Editing a minibinder against a Luteibacter regulator

The target is a predicted transcriptional regulator from Luteibacter, or possibly one domain of it: MILSDTEMDVLKALWEHSPQSARELHDVLAERTGWAVSTTRTVLERMRQKELVVRDESHGLAVFSPARSKIEVLGESLDHLFRHVLEVSGNVPLSALTGSALLDEKELSELERMLNRRKRRP

The starting design is a minibinder of 94 residues: SNGSGSSKIEVRSKGNYLSVRFTNKNGNPRLDVNLRLKDGRPDKIDLKKKNLTKEELEEIEFYLLLIIGDKDKELRRAAKEAFKEAIKIVEKAQ

A model of the two together, with the target as the first chain:
Amino acid sequence: MILSDTEMDVLKALWEHSPQSARELHDVLAERTGWAVSTTRTVLERMRQKELVVRDESHGLAVFSPARSKIEVLGESLDHLFRHVLEVSGNVPLSALTGSALLDEKELSELERMLNRRKRRP
Amino acid sequence: SNGSGSSKIEVRSKGNYLSVRFTNKNGNPRLDVNLRLKDGRPDKIDLKKKNLTKEELEEIEFYLLLIIGDKDKELRRAAKEAFKEAIKIVEKAQ
């Protein structure tokens, strides 16, 4: 499944700091997006239904966490791109992502291992 | 140096251009995206692969946005706009 730009903005905020309330996410995202609080709530509700975020409670307030790790989300999306769209049958090179602000070196190495894991079958 | 031995991805960003080329281990391009900007807007997008579906365009866009990240906000915006137009074309043809 491919994330929309909106969904990615929310997940990026949550991967940096979680859990967060809708108000906290709004405050972070409004500077970059200009979203109203109602927009942030609507997006979070849709993402909860798609199992992209998990809603919980902290001190009487609804809070949200990413339902899946950055590596899981990116791994599935990139695996589909490389295997199905580009039809790569060997190792997937991720060197182009080394300068990404989204992934540090440890995360990139883990993602690369995930995408290039060989089957363990006799 | 050595001949082909592994797949690679090349990214070049200079001024008004973004070029991304994915080459398989035989040296053949599998993805070749060339995006040109004019006044911060997409002027041209060229994709090697033909008959891309909406879903495939969204996957390619996703990957390009990961490469661009937040390094160049104008380039990021232009890429989003270019792919939105490409998707409209594919949807209209259906």

All structures and binding effects here are computed, not measured.

The binder lays its first helix across a largely hydrophobic, helical surface. Binder F62, Y63, L66 and I67 cover target M8, L74, L78, L81, F82, A96 and L97, while binder E59 hydrogen-bonds to target H80. From the strands, binder I9 and F22 reach target F82. At the edge, binder D70 forms a salt bridge with target K12, and binder R76 and K80 pair with target D5.

Each mutant is compared with the parent, the best design so far. Residues belong to the binder unless assigned to the target.

What happens with K to S at position 38, in a loop, and F to I at position 83, in the second helix? Result: the mutant comes out ahead in the prediction and becomes the parent. Neither position touches the target consistently, before or after, so the contacts leave the gain unexplained.

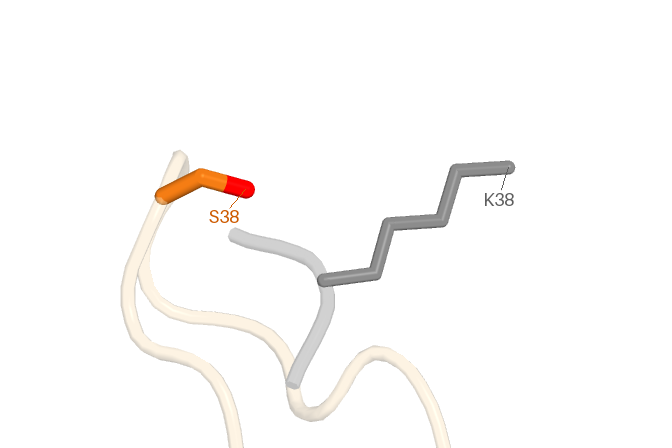
K38S with the old binder laid onto the new pose, old side chain gray and new orange; target residues, blue in close-ups, are too distant to be drawn. The close-ups each come from a single predicted structure, whose polar contacts are dashed; some don't hold up in repeat predictions, and the text doesn't count them.

How about E to M at position 56 and F to M at position 62, both in the first helix? Result: the pair is predicted to be harmless but no help, and the parent stays. M56 rests against target V85 as the glutamate did. F62 reached target L3, M8, L74 and S77, whereas M62 keeps only S77, and E55 picks up target I2. Flexible, nonpolar methionine seems tolerable here despite covering less.

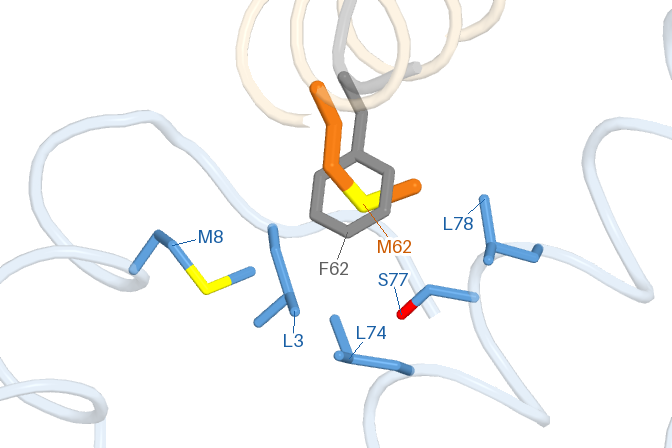
F62M with target L3, M8, L74, S77 and L78.

What follows from S to L at position 7 and I to A at position 9, in the first strand? Result: the predicted effect is strongly negative, and the model cannot place the binder reliably. S7 hydrogen-bonded to the backbone of target E87, which a leucine side chain cannot do. I9 lay against target F82, which alanine may be too short to reach. Either loss could matter.

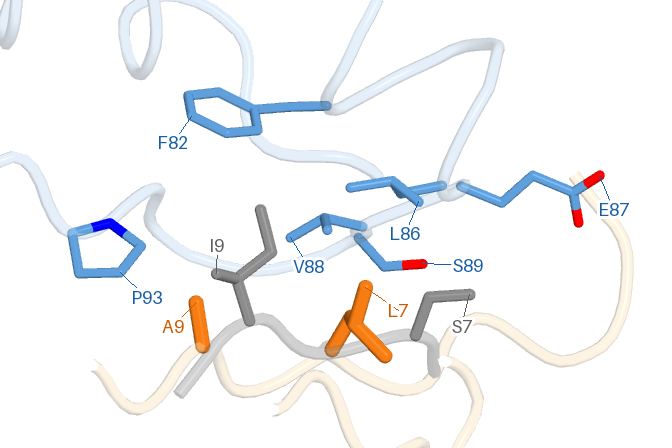
S7L and I9A laid onto the parent's pose, with target F82, L86, E87 and V88.

Suppose we change E to Y at position 59, in the first helix, and D to S at position 70, in the following loop? Result: the mutant falls far behind in the prediction, with no dependable binding geometry. E59 touched target I2 and hydrogen-bonded to target H80; D70 paired with target K12 and R32. Tyrosine may crowd the first site, and neutral serine cannot form salt bridges at the second.

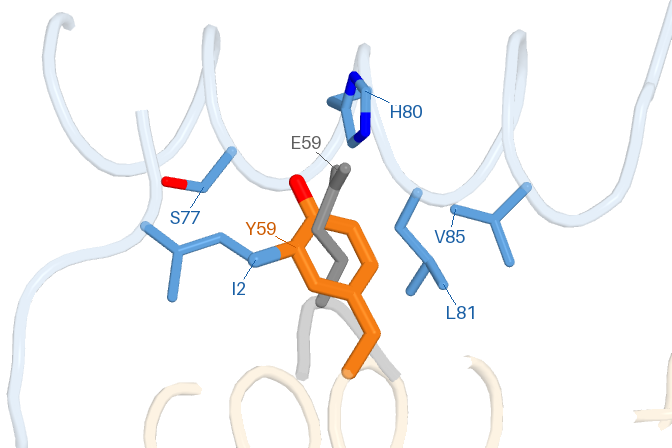
E59Y with target I2, S77, H80, L81 and V85.

What of K to F at position 25, in the second strand, with E to V at position 56? Result: this pair is predicted to be very harmful, leaving the binder's placement uncertain. K25 only grazed target E87, and E56 lay against target V85. Since methionine was tolerated at 56, lost charge there is an unlikely explanation. Valine's branched shape, less suited to helices, or the new aromatic ring may be responsible.

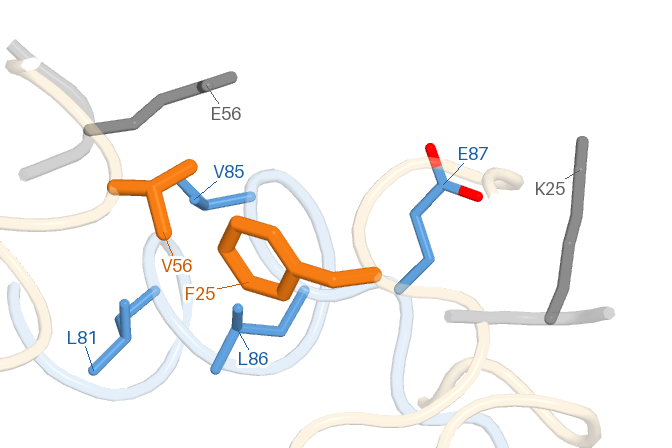
K25F and E56V laid onto the parent's pose, with target L81, V85, L86 and E87.

What do P to R at position 42 and L to T at position 47, both in the fourth strand, do? Result: the mutant outperforms the parent by a wide margin in silico, and both edits are carried forward. Neither position had a lasting contact, and now R42 merely brushes target A96 and T47 target V85. The pose shifts, however. R41 hydrogen-bonds to the backbone of target A96, and both R41 and D43 settle against that residue, while V11 leaves target A96 and F22 leaves target L86. Proline lacks a backbone hydrogen-bond donor and threonine favors strands, so the pair may help this strand seat its other residues.

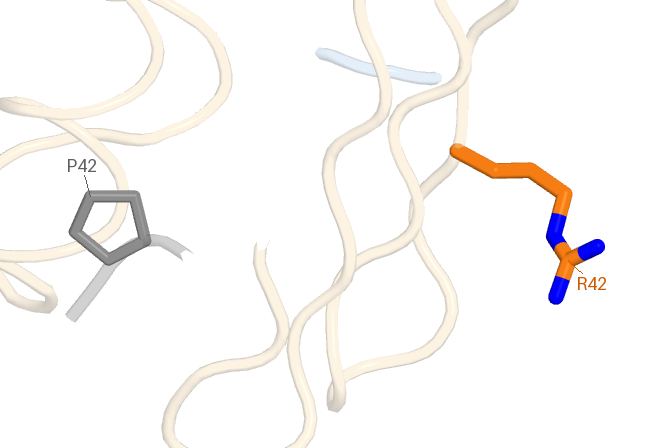
P42R with the old binder laid onto the new pose and no target residue near enough to draw.

Now consider E to L at position 59 with D to M at position 70: how does that fare? Result: it underperforms in silico and is dropped. L59 keeps target I2 and H80 and adds S77 and L81, but loses V85 and the hydrogen bond to H80. M70 just skims target R32, where aspartate bridged to both K12 and R32. L66 also slips off target L74 and L78. The new nonpolar contacts apparently do not repay these losses.

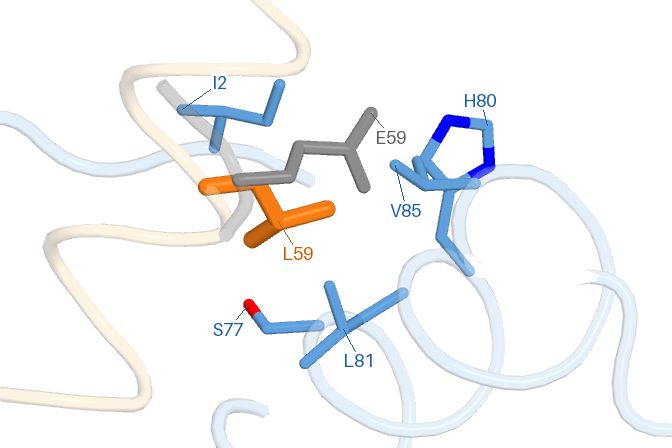
E59L with target I2, S77, H80, L81 and V85.

What about R to K at position 41, in the fourth strand, and Y to M at position 63, in the first helix? Result: the predicted effect is severely negative, and no trustworthy pose emerges. R41 hydrogen-bonded to the backbone of target A96; lysine keeps the charge but lacks arginine's broad donor group. Y63 covered target L81 and F82, which methionine may do less well than a ring.

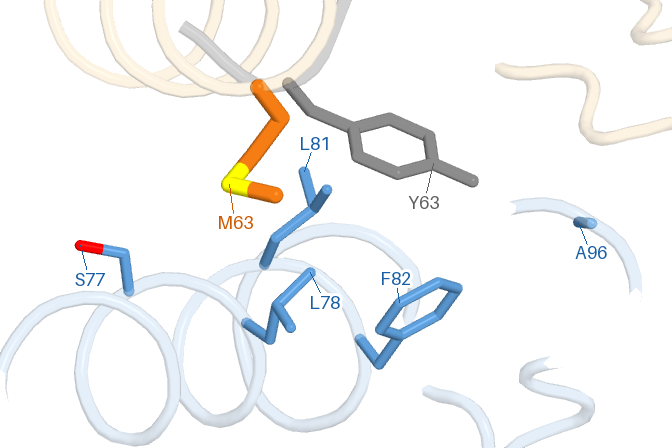
Y63M with target S77, L78, L81, F82 and A96.

Where do E to I at position 59 and L to H at position 65, both in the first helix, take us? Result: the mutant comes out far behind in the prediction. I59 touches target I2, H80 and L81, but the hydrogen bond to H80 is gone. H65 gives up leucine's marginal contact with target D5. Elsewhere, K49 loses its hydrogen bond to the backbone of target H84 and I60 leaves target L86, suggesting a disturbance beyond the edited sites.

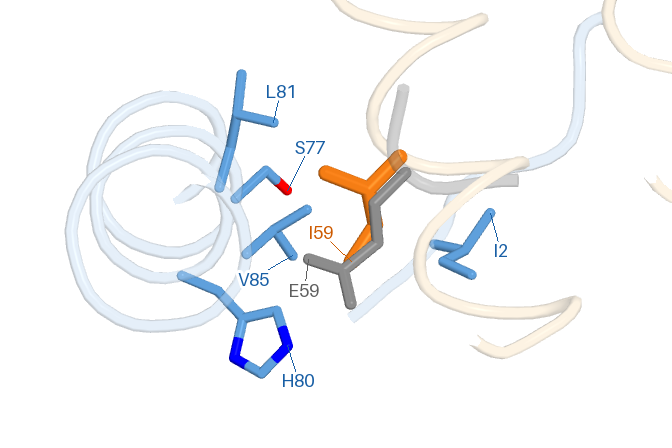
E59I with target I2, S77, H80, L81 and V85.

And D to Y at position 43, in the fourth strand, with E to V at position 59? Result: the combination is predicted to be very harmful, and the model settles on no convincing complex. D43 sat against target A96, where tyrosine may not fit. Valine is shorter than glutamate and has no polar tip to offer target H80.

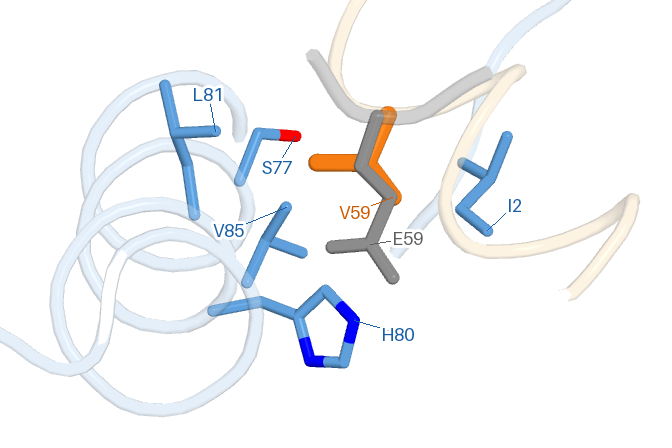
E59V with target I2, S77, H80, L81 and V85.

How does the binder respond to R to H at position 42 and I to E at position 45, in the fourth strand? Result: it underperforms badly in silico, and its position becomes doubtful. R42 only grazed target A96, and I45 target L86, so direct contacts explain little. A charge replacing isoleucine might destabilize the strand, though histidine could contribute too.

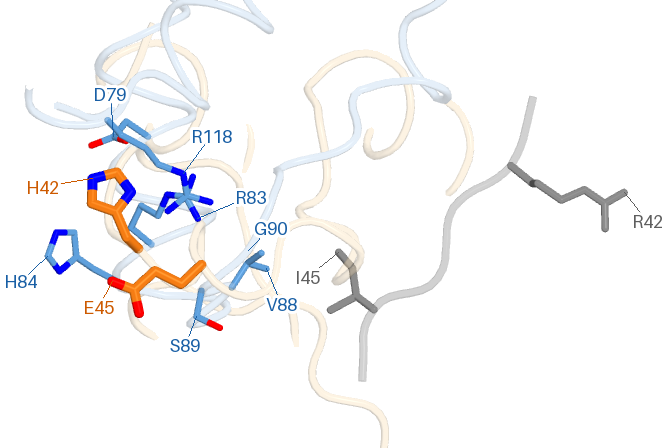
R42H and I45E laid onto the parent's pose, with target D79, R83, H84 and V88.

What comes of D to W at position 43 and I to F at position 67, in the first helix? Result: the prediction puts this mutant far behind, without a reliable docking arrangement. Both original residues lay against target A96. Two larger rings around that small alanine plausibly overcrowd the site, although either alone might do so.

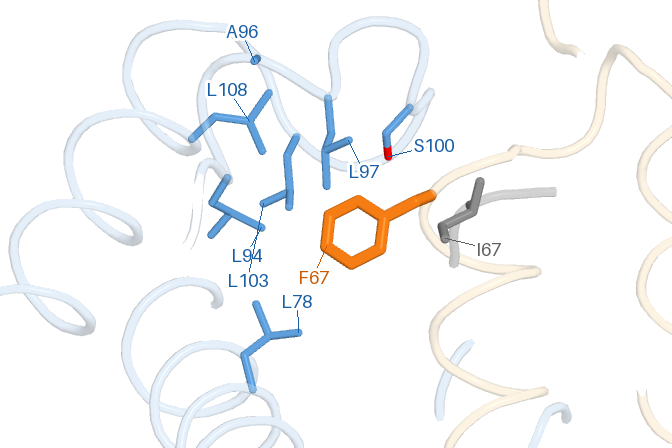
I67F with target L78, A96, L97 and S100.

Take R to Q at position 41 and E to D at position 56: what is the effect? Result: the predicted effect is strongly negative. Q41 has no regular target contact, so the hydrogen bond to target A96 disappears, and D43 leaves that residue too. D56 still touches target V85. T47 gains a hydrogen bond to the backbone of target L86, which apparently cannot replace the lost anchor.

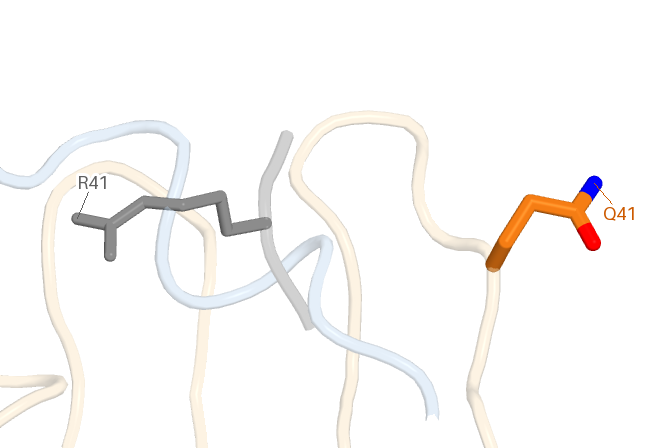
R41Q with the old binder laid onto the new pose and no target residue within drawing range.

What if Y to M at position 63 comes with L to K at position 66, in the same helix? Result: the mutant trails the parent by a long way in silico, and no clear pose is found. Y63 covered target L81 and F82, and L66 met target L74 and L78. Lysine would bring a charge among those leucines, a likely cost on top of losing the ring.

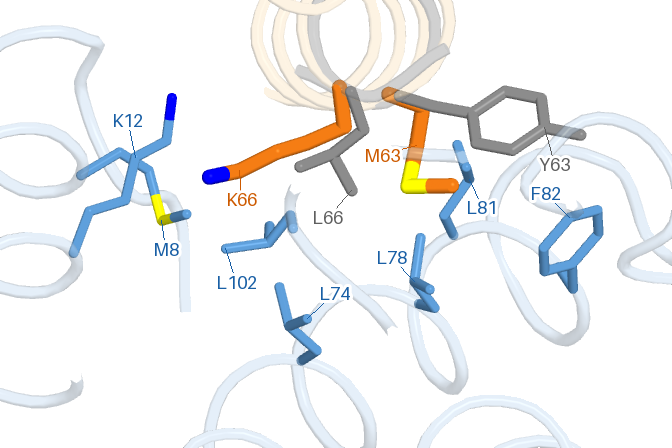
L66K and Y63M laid onto the parent's pose, with target L74, L78, L81 and F82.

How do F to Y at position 62 and L to A at position 65 compare with the parent? Result: they are predicted to be harmful. Y62 keeps target L3, M8 and S77 but trades L74 for I2, and A65 no longer brushes target D5. L66 loses target L78, and D70 its bridge to target K12. Since nonpolar methionine was tolerated at 62 in an earlier parent, the hydroxyl may be unwelcome, but the alanine could also matter.

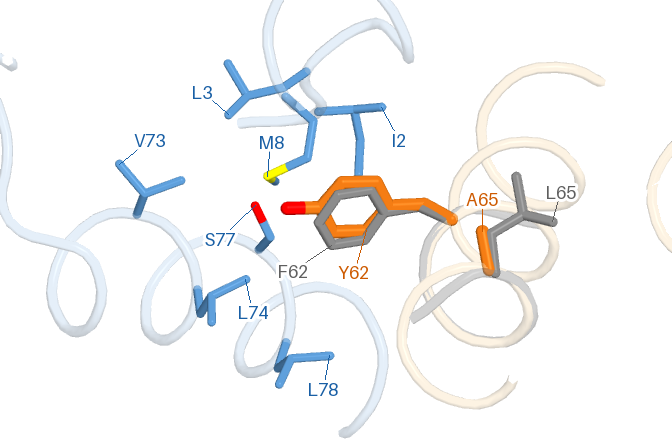
F62Y and L65A with target I2, L3, M8, L74 and S77.

What happens with E to F at position 55, in the first helix, and R to Y at position 76, in the second? Result: the mutant comes out behind in the prediction. F55 touches target I2 just as glutamate did. Y76 turns a salt bridge with target D5 into a hydrogen bond, and D70 loses its bridge to target K12. Weaker charge pairing along this edge is a reasonable suspect.

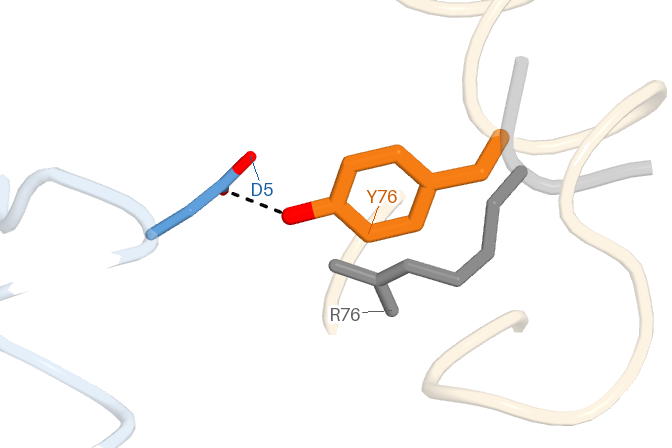
R76Y with target D5.

What about E to D at position 59 and I to M at position 60, neighbors in the first helix? Result: the pair underperforms sharply in silico. D59 still hydrogen-bonds to target H80 and touches I2, but no longer lies against H80 or V85. M60 keeps target L86 and loses V85. The hydrogen bond alone is therefore not enough in this mutant; glutamate's length, isoleucine's shape or both may count.

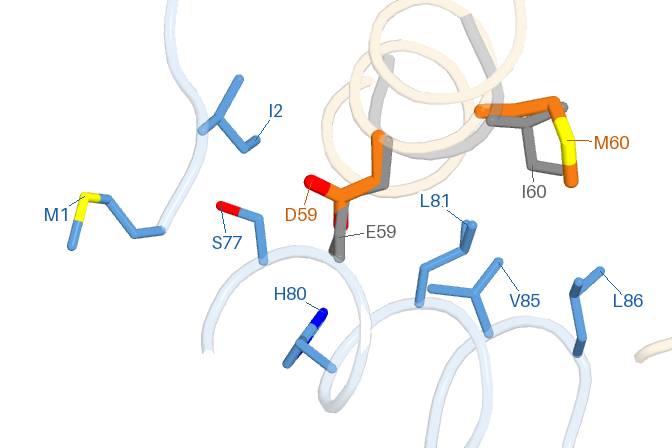
E59D and I60M with target I2, H80, V85 and L86.

What results from R to L at position 41 and E to I at position 56? Result: the predicted effect is heavily negative, and the model is unsure where the binder goes. Leucine's side chain cannot make the hydrogen bond that R41 gave target A96. Isoleucine replaces the glutamate beside target V85 and, like valine, branches close to the backbone, which may suit this helix poorly.

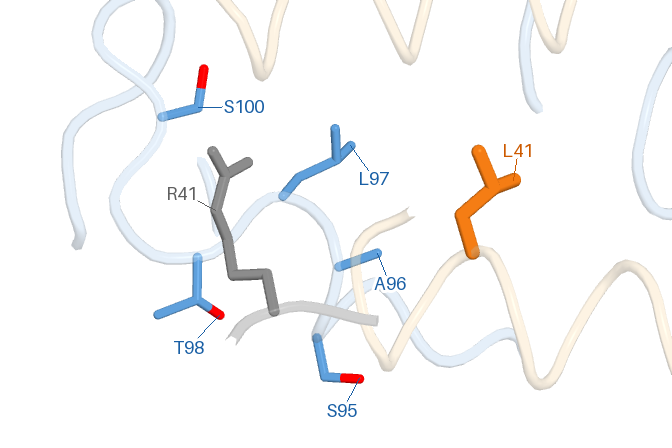
R41L laid onto the parent's pose, with target S95, A96, L97, T98 and S100.

The best design overall is thus the parent carrying K38S, F83I, P42R and L47T. It is predicted to bind far better than the start, with a confidently modelled interface: SNGSGSSKIEVRSKGNYLSVRFTNKNGNPRLDVNLRLSDGRRDKIDTKKKNLTKEELEEIEFYLLLIIGDKDKELRRAAKEAIKEAIKIVEKAQ

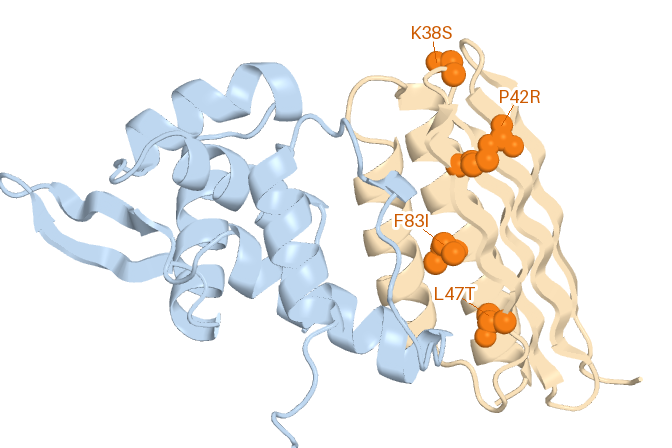
The final complex, target pale blue and binder pale orange, with side chains that differ from the start as orange spheres.

What does this target want? Every edit came in a pair, so preferences at single positions are inferences. The predictions favor a hydrophobic helix face: F62 over target L3, M8 and L74, Y63 over target L81 and F82, L66 against target L74 and L78, and I60 against target V85 and L86. Methionine appears acceptable at 56 and 62.

Around that face they favor specific polar partners: arginine at 41 for the backbone of target A96, glutamate at 59 for target H80, aspartate at 70 for target K12 and R32, and positive residues at 76 and 80 for target D5. Strand positions 42 and 47 scarcely touch the target, yet arginine and threonine there bring the largest predicted gain, perhaps by positioning their neighbors.

The predictions argue against large rings at 43 and 67, a charge at 66, valine or isoleucine at 56, and trading the polar anchors for extra hydrophobic surface.